How does a small antibody domain grip a surface where greasy side chains lie among charges and exposed backbone? It must cover the hydrocarbon without stranding polar groups that would otherwise bond to water. Here the surface belongs to a VapC45 PIN-like domain-containing protein from Acetobacteraceae, and the binder is a 118-residue nanobody. All the structures and outcomes that follow come from computation, and none has been measured in the laboratory.

Target sequence: MRFVFDENHPPILARVVAPLGELDGHNVTSVRDLGIAGMKDVELFGVLVDDTVRTVLLTTDKAMSRRQHEVAAIRDTGAIVVVGCKGWNQQGDVIERARHLVWWWPMMVQCAGNADRGSFLELPWSSKVAMLKRWRA

Starting nanobody: QVQLVESGGGLVRPGGSLRLSCAASGSDFIAAVMGWYRQAPGKQRELVARITSSGSIDYADSVKGRFTISRDNAKNAVYLQMNSLKPEDTAVYYCNALFRGRWLEAYWGQGTQVTVSS

Backbone model:
Amino acid sequence: MRFVFDENHPPILARVVAPLGELDGHNVTSVRDLGIAGMKDVELFGVLVDDTVRTVLLTTDKAMSRRQHEVAAIRDTGAIVVVGCKGWNQQGDVIERARHLVWWWPMMVQCAGNADRGSFLELPWSSKVAMLKRWRA
Amino acid sequence: QVQLVESGGGLVRPGGSLRLSCAASGSDFIAAVMGWYRQAPGKQRELVARITSSGSIDYADSVKGRFTISRDNAKNAVYLQMNSLKPEDTAVYYCNALFRGRWLEAYWGQGTQVTVSS
């Protein structure tokens, strides 16, 4: 799979988990590292659309709430969307968020790999790892 | 290894012109999205122009009508023609190549300085 962190996540979060993803043949990167941060939605959707490779977009509840009218267009790309819960960027500093991502990484990969294309999944802020639930969209 | 080398930067007076070149090697760039970005001191890197493999082009609003991006797939090169240059165009200009295949990868050049002043 390809995992793409959007501009709502610091690039360091993608870089922290990228070696873990590579162990299982997953590509992990960010829109900032690709040079497409702050671009028109057509550029992001051009990265998300691929019939041959399952792609996972990592974003936040706040970002998706601002883009609620675009949910259908994002779903139509066929990407799996993993949405950090409400207040995710306020729950801890970047180190704590990196630890949280590492802790949840195996479950998130499993859920994203098994989800229907265009599914929206929520990444909670919890120490108890469980299957990701559907995000309200 | 993929390498991108920018050239053609320099000092020019307001209203002048420059042509930037990006020589690309180490892969076939026909499928890549090629772009020019710039970074002025104390500012974030911003898009200037981008050209897709299908030939679709996008410009930053601040450069529309003055700058023209083009590519030569036979030479693995991308160009930026900069006309009617303004002091606000002063920055380091970077070439970027984005490969959107099974593995998403982006490559950046080292940059070339453009200075527009009297």
């Amino acid at each position: 799979m390809r995992f793409v962190f959007d501009e709502n996540h610091p690039p360091i979060l993608a870089r922290v988990v990228a070696p873990l993803g590579e162990l299982d043949g997953h590509n992990v990167t960010s829109v900032r590292d690709l040079g497409i941060a702050g671009m028109k939605d057509v550029e992001l959707f051009g990265v998300l659309v691929d019939d041959t490779v399952r792609t996972v977009l990592l974003t936040t509840d706040k970002a998706m709430s601002r883009r609620q009218h675009e949910v259908a267009a994002i779903r139509d790309t066929g990407a799996i969307v993993v949405v950090g819960c409400k207040g995710w960027n306020q729950q801890g500093d970047v180190i704590e968020r990196a630890r949280h991502l590492v802790w949840w990484w195996p479950m998130m990969v499993q859920c994203a790999g098994n989800a229907d294309r265009g599914s929206f999944l929520e990444l909670p802020w919890s120490s108890k790892v469980a299957m990701l639930k559907r995000w309200r969209a | 290894q993929v390498q991108l080398v920018e050239s053609g930067g320099g000092l020019v007076r307001p209203g002048g012109s420059l042509r930037l070149s990006c020589a690309a090697s180490g892969s076939d760039f026909i499928a890549a999205v090629m772009g020019w970005y710039r970074q002025a001191p104390g500012k974030q890197r911003e898009l200037v122009a981008r050209i897709t493999s299908s030939g679709s082009i996008d410009y930053a609003d601040s450069v529309k009508g003055r700058f023209t991006i083009s590519r030569d797939n036979a030479k693995n090169a991308v160009y930026l023609q900069m006309n009617s240059l303004k002091p606000e165009d002063t920055a380091v200009y970077y070439c970027n190549a984005l490969f959107r295949g099974r593995w998403l990868e982006a490559y950046w050049g080292q940059g070339t300085q453009v200075t527009v002043s009297s």

Residues are numbered sequentially along each chain, not by an antibody scheme. In the starting model, the binder's CDR3 loop lies against the target's strand residues Arg2, Asn27 and Thr29 and its helical residues Leu34 and Val47. The binder's framework residues Tyr37 and Trp108 meet the target's loop at Gly35. Each mutant is made from the best design so far, the incumbent, and compared with it.

## Mutant 1

What happens when CDR3 changes tryptophan 103 to asparagine, leucine 104 to glutamine and alanine 106 to leucine? Predicted affinity is lower, and the starting design stays.

The binder's Trp103 lay against target Glu22, Gly25, His26 and Asn27. Its Leu104 touched target Arg2, Thr29, Leu34 and Val47, and its Ala106 also met Leu34. The mutant cannot be placed reliably. Lost hydrophobic cover and crowding are both plausible, but the swaps cannot be judged separately.

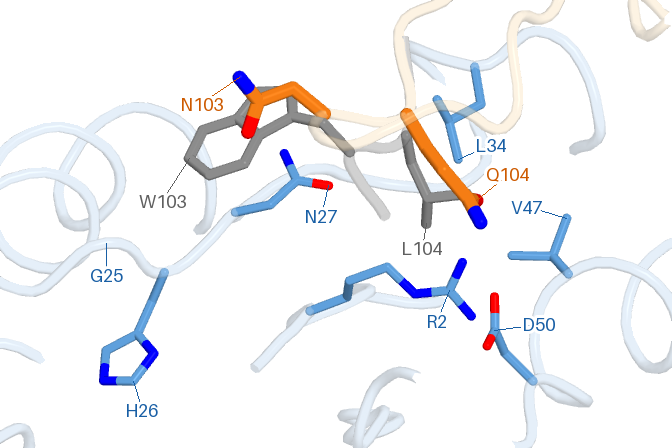
Leucine 104 to glutamine and tryptophan 103 to asparagine are laid onto the earlier pose, with old side chains gray, new ones orange and target residues, including Arg2, Asn27 and Leu34, blue. Dashes in these pictures mark polar contacts in a single prediction; a bond that most other predictions lack is treated as absent in the text.

## Mutant 2

How does arginine 102 to lysine, in CDR3, fare? It is expected to reduce affinity and is set aside.

The binder's Arg102 rested on target Val53, and no dependable pose emerges with lysine. The charge is conserved, so arginine's reach or flat tip may matter in this design.

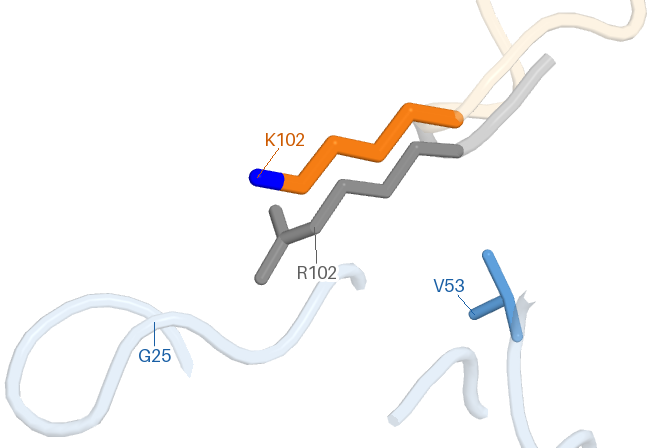
Arginine 102 to lysine is shown near target Gly25 and Val53.

## Mutant 3

What about leucine 104 to asparagine on its own? This mutant is expected to be a weaker binder, so the incumbent stands.

The binder's Leu104 fitted among target Arg2, Thr29, Leu34 and Val47, with its backbone hydrogen-bonded to Asn27. The new binding position is uncertain. Asparagine is roughly similar in shape but polar, and burying its amide against hydrocarbon probably costs more than it returns.

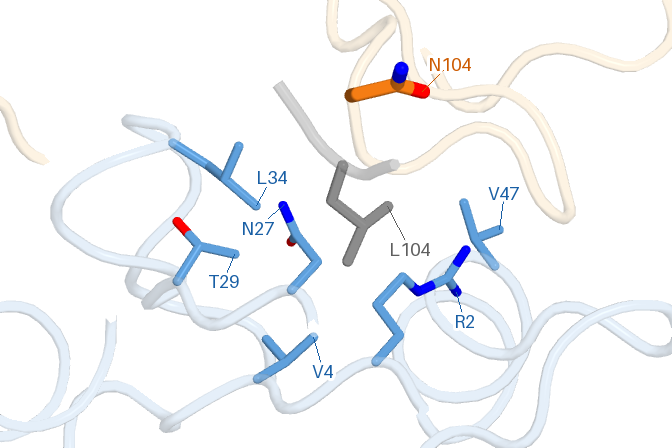
Leucine 104 to asparagine is shown among target Arg2, Val4, Thr29, Leu34 and Val47.

## Mutant 4

What follows from leucine 98 to valine, near the start of CDR3? Predicted affinity is higher, and this mutant becomes the incumbent.

Either side chain touches target Leu34, but contacts shift elsewhere. The binder's Arg50, in CDR2, gives up its packing and salt bridge with target Glu43, settles against Ile36 and hydrogen-bonds to the backbone of Ala37. The binder's Leu104 loses target Val47. The shorter valine may let the surfaces seat differently.

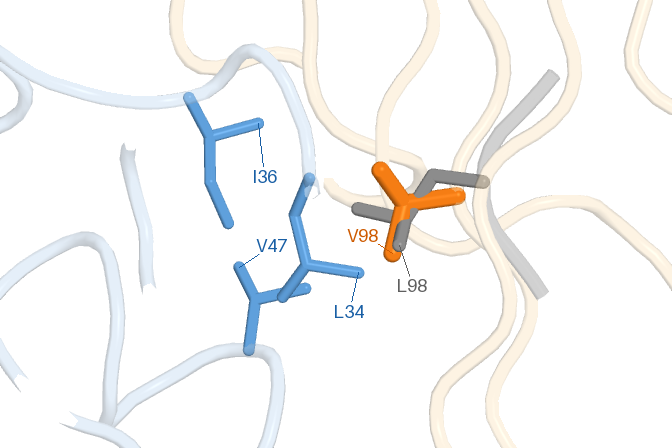
Leucine 98 to valine is shown beside target Leu34, Ile36 and Val47.

## Mutant 5

How does CDR3 respond to arginine 100 to tryptophan? Predicted affinity is far lower, and the swap is dropped.

The incumbent's Arg100 lies along target Val47 and Leu48 and donates a hydrogen bond to the Val47 backbone. Tryptophan yields no trustworthy complex. Its rigid rings probably cannot imitate a flexible chain ending in several hydrogen-bond donors.

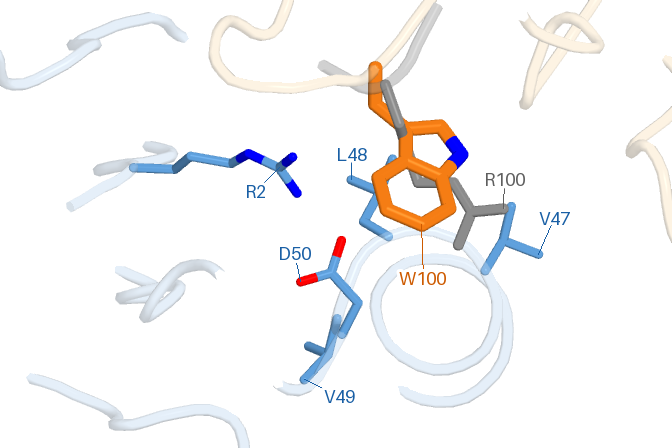
Arginine 100 to tryptophan is shown with target Arg2, Val47, Leu48 and Asp50.

## Mutant 6

What does the charge reversal arginine 102 to glutamate do? Predicted affinity is about the same, and the incumbent remains.

The binder's Arg102 now only grazes target Arg2, and glutamate brushes Arg2 and Val53. Although the binder's Leu104 loses target Leu34, the net effect is negligible. Position 102 seems too peripheral here for its charge to matter.

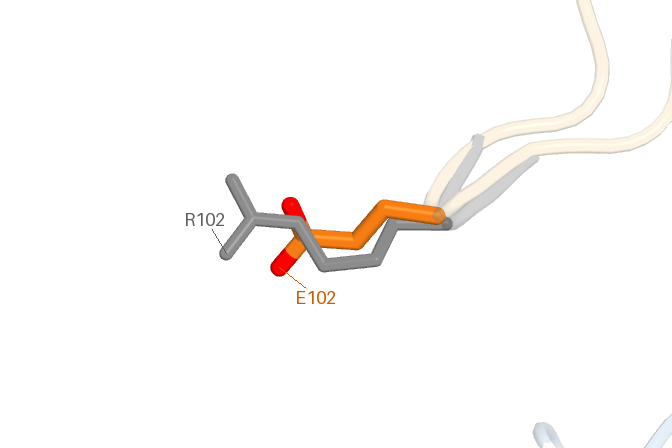
Arginine 102 to glutamate is shown with no target residue close enough to draw.

## Mutant 7

What comes of glycine 101 to glutamine, in CDR3? The swap is expected to reduce affinity and is not kept.

Both residues hydrogen-bond to target Arg2 through their backbone, and the binder's Arg100 gains contact with target Asp50. These contacts do not explain the decline.

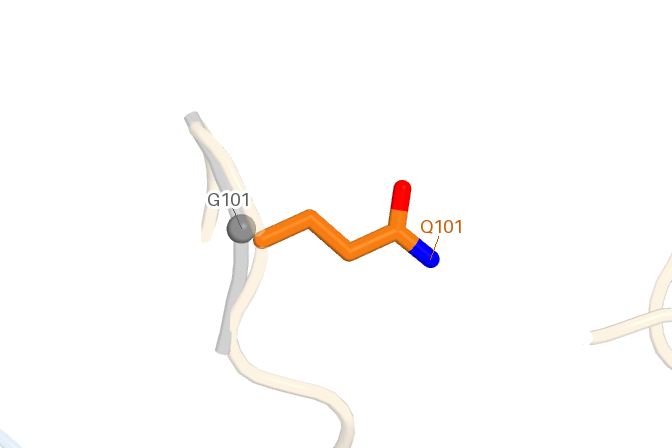
Glycine 101 to glutamine is shown with no target residue near enough to appear.

## Mutant 8

What if arginine 50 to phenylalanine, arginine 100 to methionine and arginine 102 to glutamine come together? The result is expected to be a much weaker binder, leaving the incumbent in place.

The binder's Arg50 covered target Ile36 and Met39 and bonded to the Ala37 backbone, while its Arg100 bonded to the Val47 backbone. Neither replacement side chain can donate those hydrogen bonds, and the pose becomes uncertain. These losses are likelier causes than the peripheral swap at 102, though none is isolated.

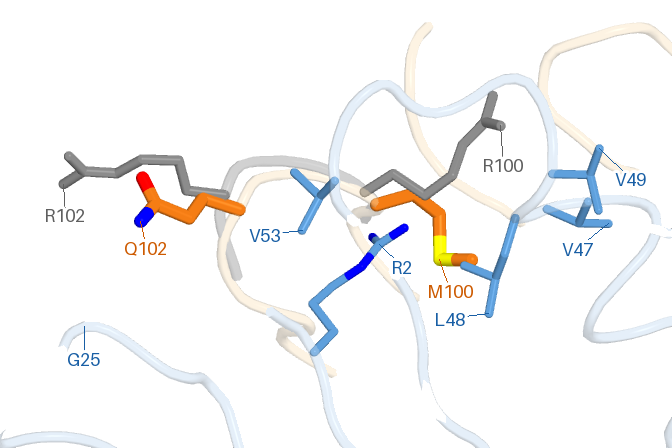
Arginine 100 to methionine and arginine 102 to glutamine are shown near target Arg2, Val47, Leu48 and Val53.

## Mutant 9

How does leucine 104 to glutamine fare alone? It is expected to reduce affinity sharply and is discarded.

The incumbent's Leu104 nestles against target Arg2, Leu34 and Leu48. With glutamine, no convincing arrangement is found. Amides of two lengths have now lost ground here, suggesting that this spot needs hydrocarbon.

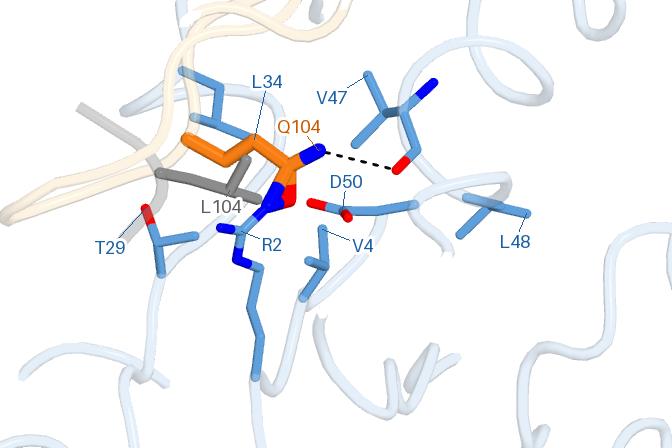
Leucine 104 to glutamine is shown among target Arg2, Leu34, Val47 and Leu48.

## Mutant 10

What does arginine 102 to lysine do now that the binder carries Val98? Predicted affinity is essentially unchanged, so the incumbent stays.

Arginine skimmed target Arg2, and lysine skims Arg2, Asn27 and Val53. The binder's Arg50 loses target Ile36. The same swap was costly when Arg102 rested on target Val53, so a position's importance appears to depend on the rest of the design.

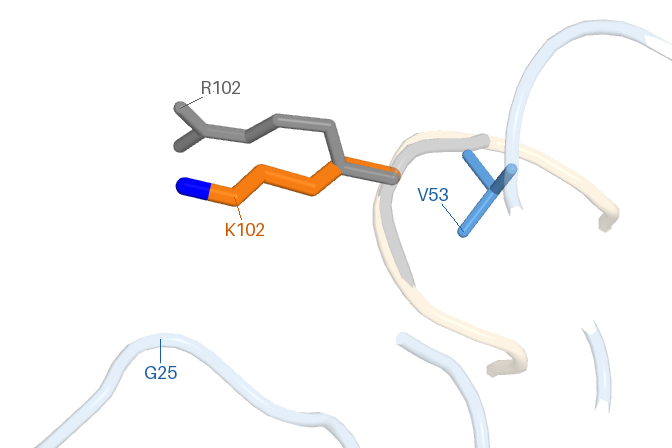
Arginine 102 to lysine is shown with target Gly25 and Val53.

## Mutant 11

What results from valine 33 to isoleucine in CDR1, threonine 52 to tryptophan in CDR2 and valine 98 to leucine? Predicted affinity is much lower, and none is carried forward.

The binder's Val33 sat on target Ile36, its Thr52 lightly touched Met39 and Val47, and its Val98 met Leu34. Every swap adds bulk, and the mutant has no reliable pose. Crowding is plausible, and the set also undoes the earlier favorable swap at 98.

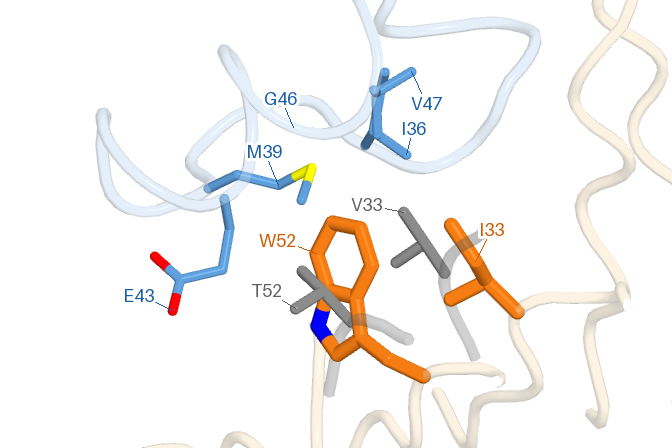
Threonine 52 to tryptophan and valine 33 to isoleucine are shown facing target Ile36, Met39, Glu43 and Val47.

## Mutant 12

What happens with serine 56 to asparagine in CDR2, plus tryptophan 103 to glycine and glutamate 105 to tyrosine in CDR3? Together they are expected to enhance affinity, and all three enter the new incumbent.

The binder's Ser56 had no steady partner, whereas Asn56 reaches target Glu43. Its Gly103 surrenders tryptophan's contacts with target Glu22 and Asn27 but makes a backbone hydrogen bond to Arg2. Its Tyr105 brushes target Asn27 and Leu34, where glutamate brushed only Leu34. No single swap can take the credit, but the large ring at 103 is evidently dispensable in this combination.

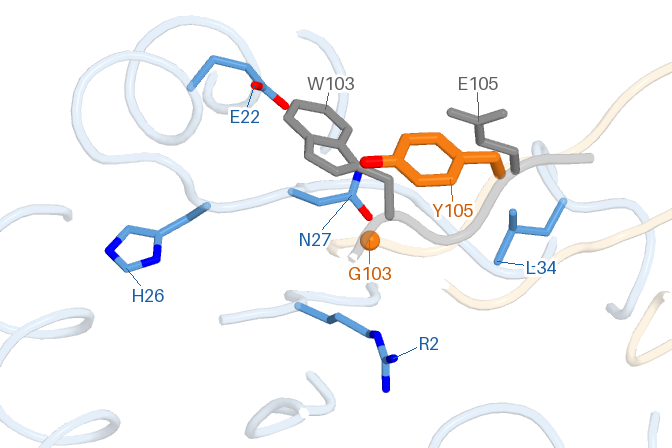
Tryptophan 103 to glycine and glutamate 105 to tyrosine are shown near target Arg2, Glu22, Asn27 and Leu34.

## Mutant 13

How do asparagine 56 to alanine, arginine 100 to asparagine and glycine 101 to serine fare together? A weaker binder is expected, and the incumbent holds.

The binder's Ala56 still touches target Glu43. Its Arg100 had bonded to the backbones of target Gly46 and Val47 and formed a salt bridge with Asp50. Asparagine keeps the Val47 bond and adds one to Arg2, but loses the other two. The binder's positions 101 and 103 also lose their backbone bonds to target Arg2, with Ser101 just grazing Asp50. This thinner polar network may account for the decline.

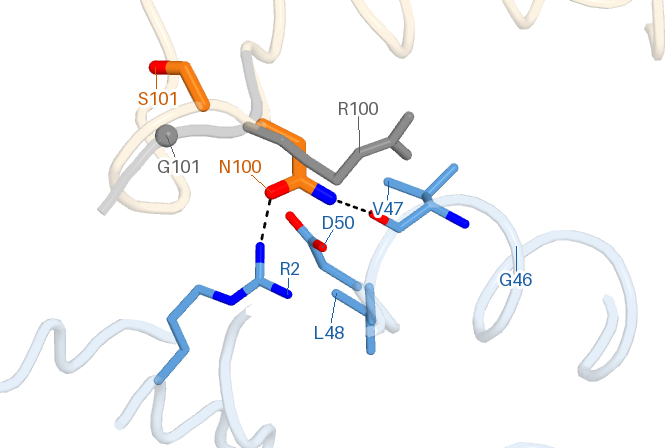
Arginine 100 to asparagine and glycine 101 to serine are shown with target Arg2, Gly46, Val47 and Asp50.

## Mutant 14

What about alanine 32 to methionine in CDR1, with glycine 103 to alanine and alanine 106 to valine? These swaps are expected to reduce affinity greatly, and they are left behind.

The binder's Ala32 grazed target Val47, its Gly103 bonded to Arg2, and its Ala106 sat against Leu34. The mutant's placement is unresolved. Enlarging small residues could crowd the interface or restrict the loop, but the responsible swap is unknown.

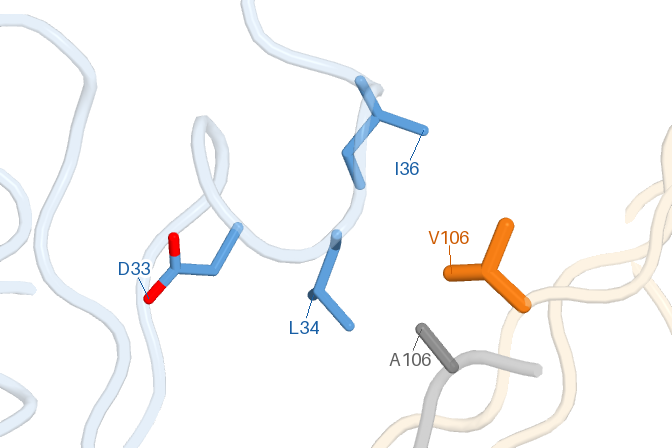
Alanine 106 to valine is shown beside target Asp33, Leu34 and Ile36.

## Mutant 15

What does glycine 101 to threonine do? This mutant is expected to be a stronger binder and takes over as incumbent.

Position 101 keeps its backbone bond to target Arg2. The binder's Arg100 gains packing against target Asp50, while approaching the like-charged Arg2. Its Tyr105 settles onto target Asn27, and its Gly103 loses the bond to Arg2. Threonine's compact, branched side chain may steady the loop in a way that glutamine and serine do not, although those were tried in different settings.

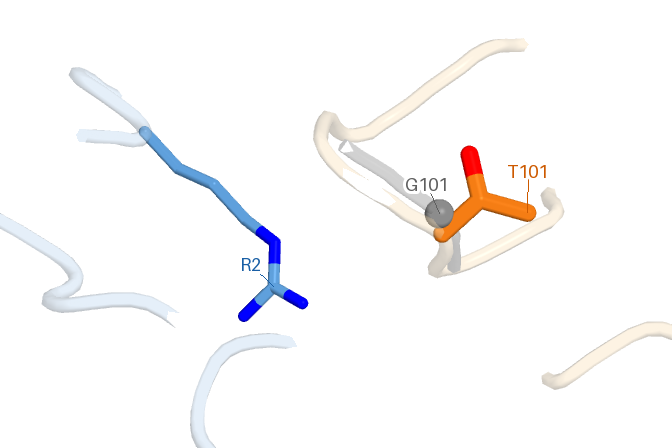
Glycine 101 to threonine is shown next to target Arg2.

## Mutant 16

How does alanine 106 to isoleucine fare? Predicted affinity is far lower, so alanine stays.

The binder's Ala106 presses its methyl group against target Leu34, and isoleucine gives no credible pose. This single swap suggests that there is too little room for a bulkier side chain, even a hydrophobic one.

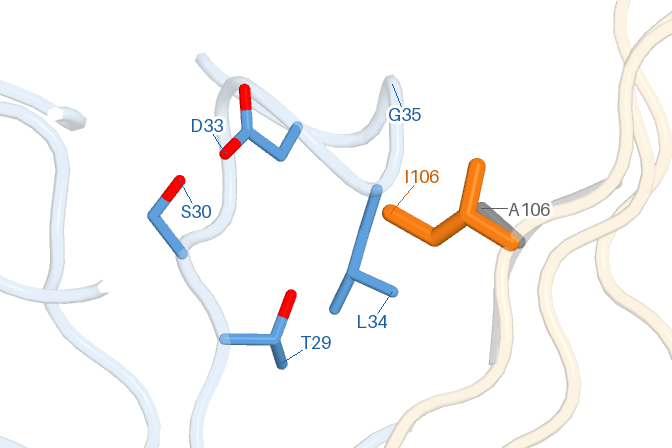
Alanine 106 to isoleucine is laid onto the earlier pose near target Thr29, Asp33, Leu34 and Gly35.

## Mutant 17

What if alanine 32 to aspartate and isoleucine 57 to threonine accompany alanine 106 to isoleucine? A much weaker binder is expected, and the incumbent is retained.

The binder's Ala32 was only in slight contact with target Val47, and its Ile57, in CDR2, had no steady partner. The pose is again uncertain. Losing alanine's fit against target Leu34 could suffice, as Ile106 was damaging alone, so little is learned about the other swaps.

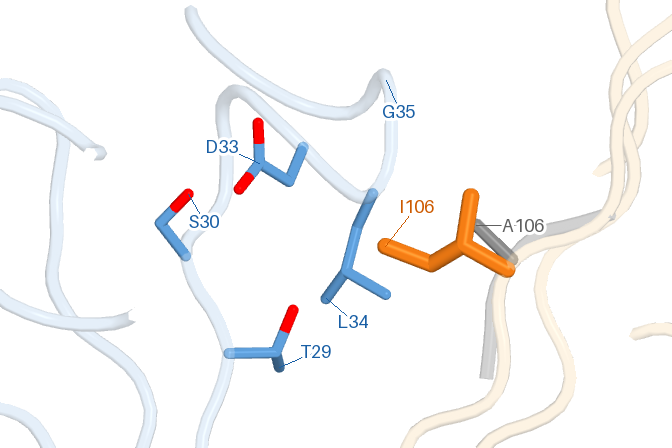
Alanine 106 to isoleucine is overlaid on the earlier pose beside target Ser30, Asp33, Leu34 and Gly35.

## The best design

Mutant 15 is the best overall, with a confidently modelled interface and far higher predicted affinity than the start. It carries Asn56, Val98, Thr101, Gly103 and Tyr105.

Final nanobody: QVQLVESGGGLVRPGGSLRLSCAASGSDFIAAVMGWYRQAPGKQRELVARITSSGNIDYADSVKGRFTISRDNAKNAVYLQMNSLKPEDTAVYYCNAVFRTRGLYAYWGQGTQVTVSS

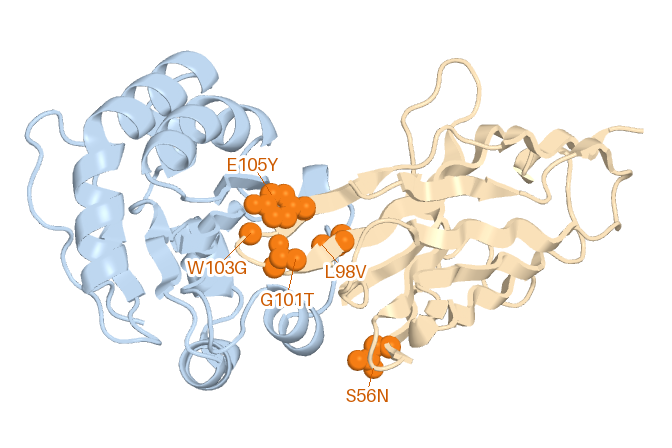
The whole final complex is shown with the target pale blue, the binder pale orange and side chains that differ from the start as orange spheres.

## What this target wants

The predictions favor closely fitted hydrocarbon around target Leu34: leucine at binder position 104, valine at 98 and alanine at 106. They also favor arginine at 100, which bonds to the backbones of target Gly46 and Val47 and pairs with Asp50. Compact threonine suits 101, and the binder's backbone at 101 and 104 hydrogen-bonds to target Arg2 and Asn27, respectively.

The binder's Val33, Tyr37, Arg50 and Trp108 cover the target's loop from Gly35 to Met39, though none was tested alone. Asn56, Gly103 and Tyr105 are favored as a group, and position 102 tolerates either charge once Val98 is present.

The predictions argue against polar amides at 104, extra bulk at 106, glutamine at 101 and replacing Arg100.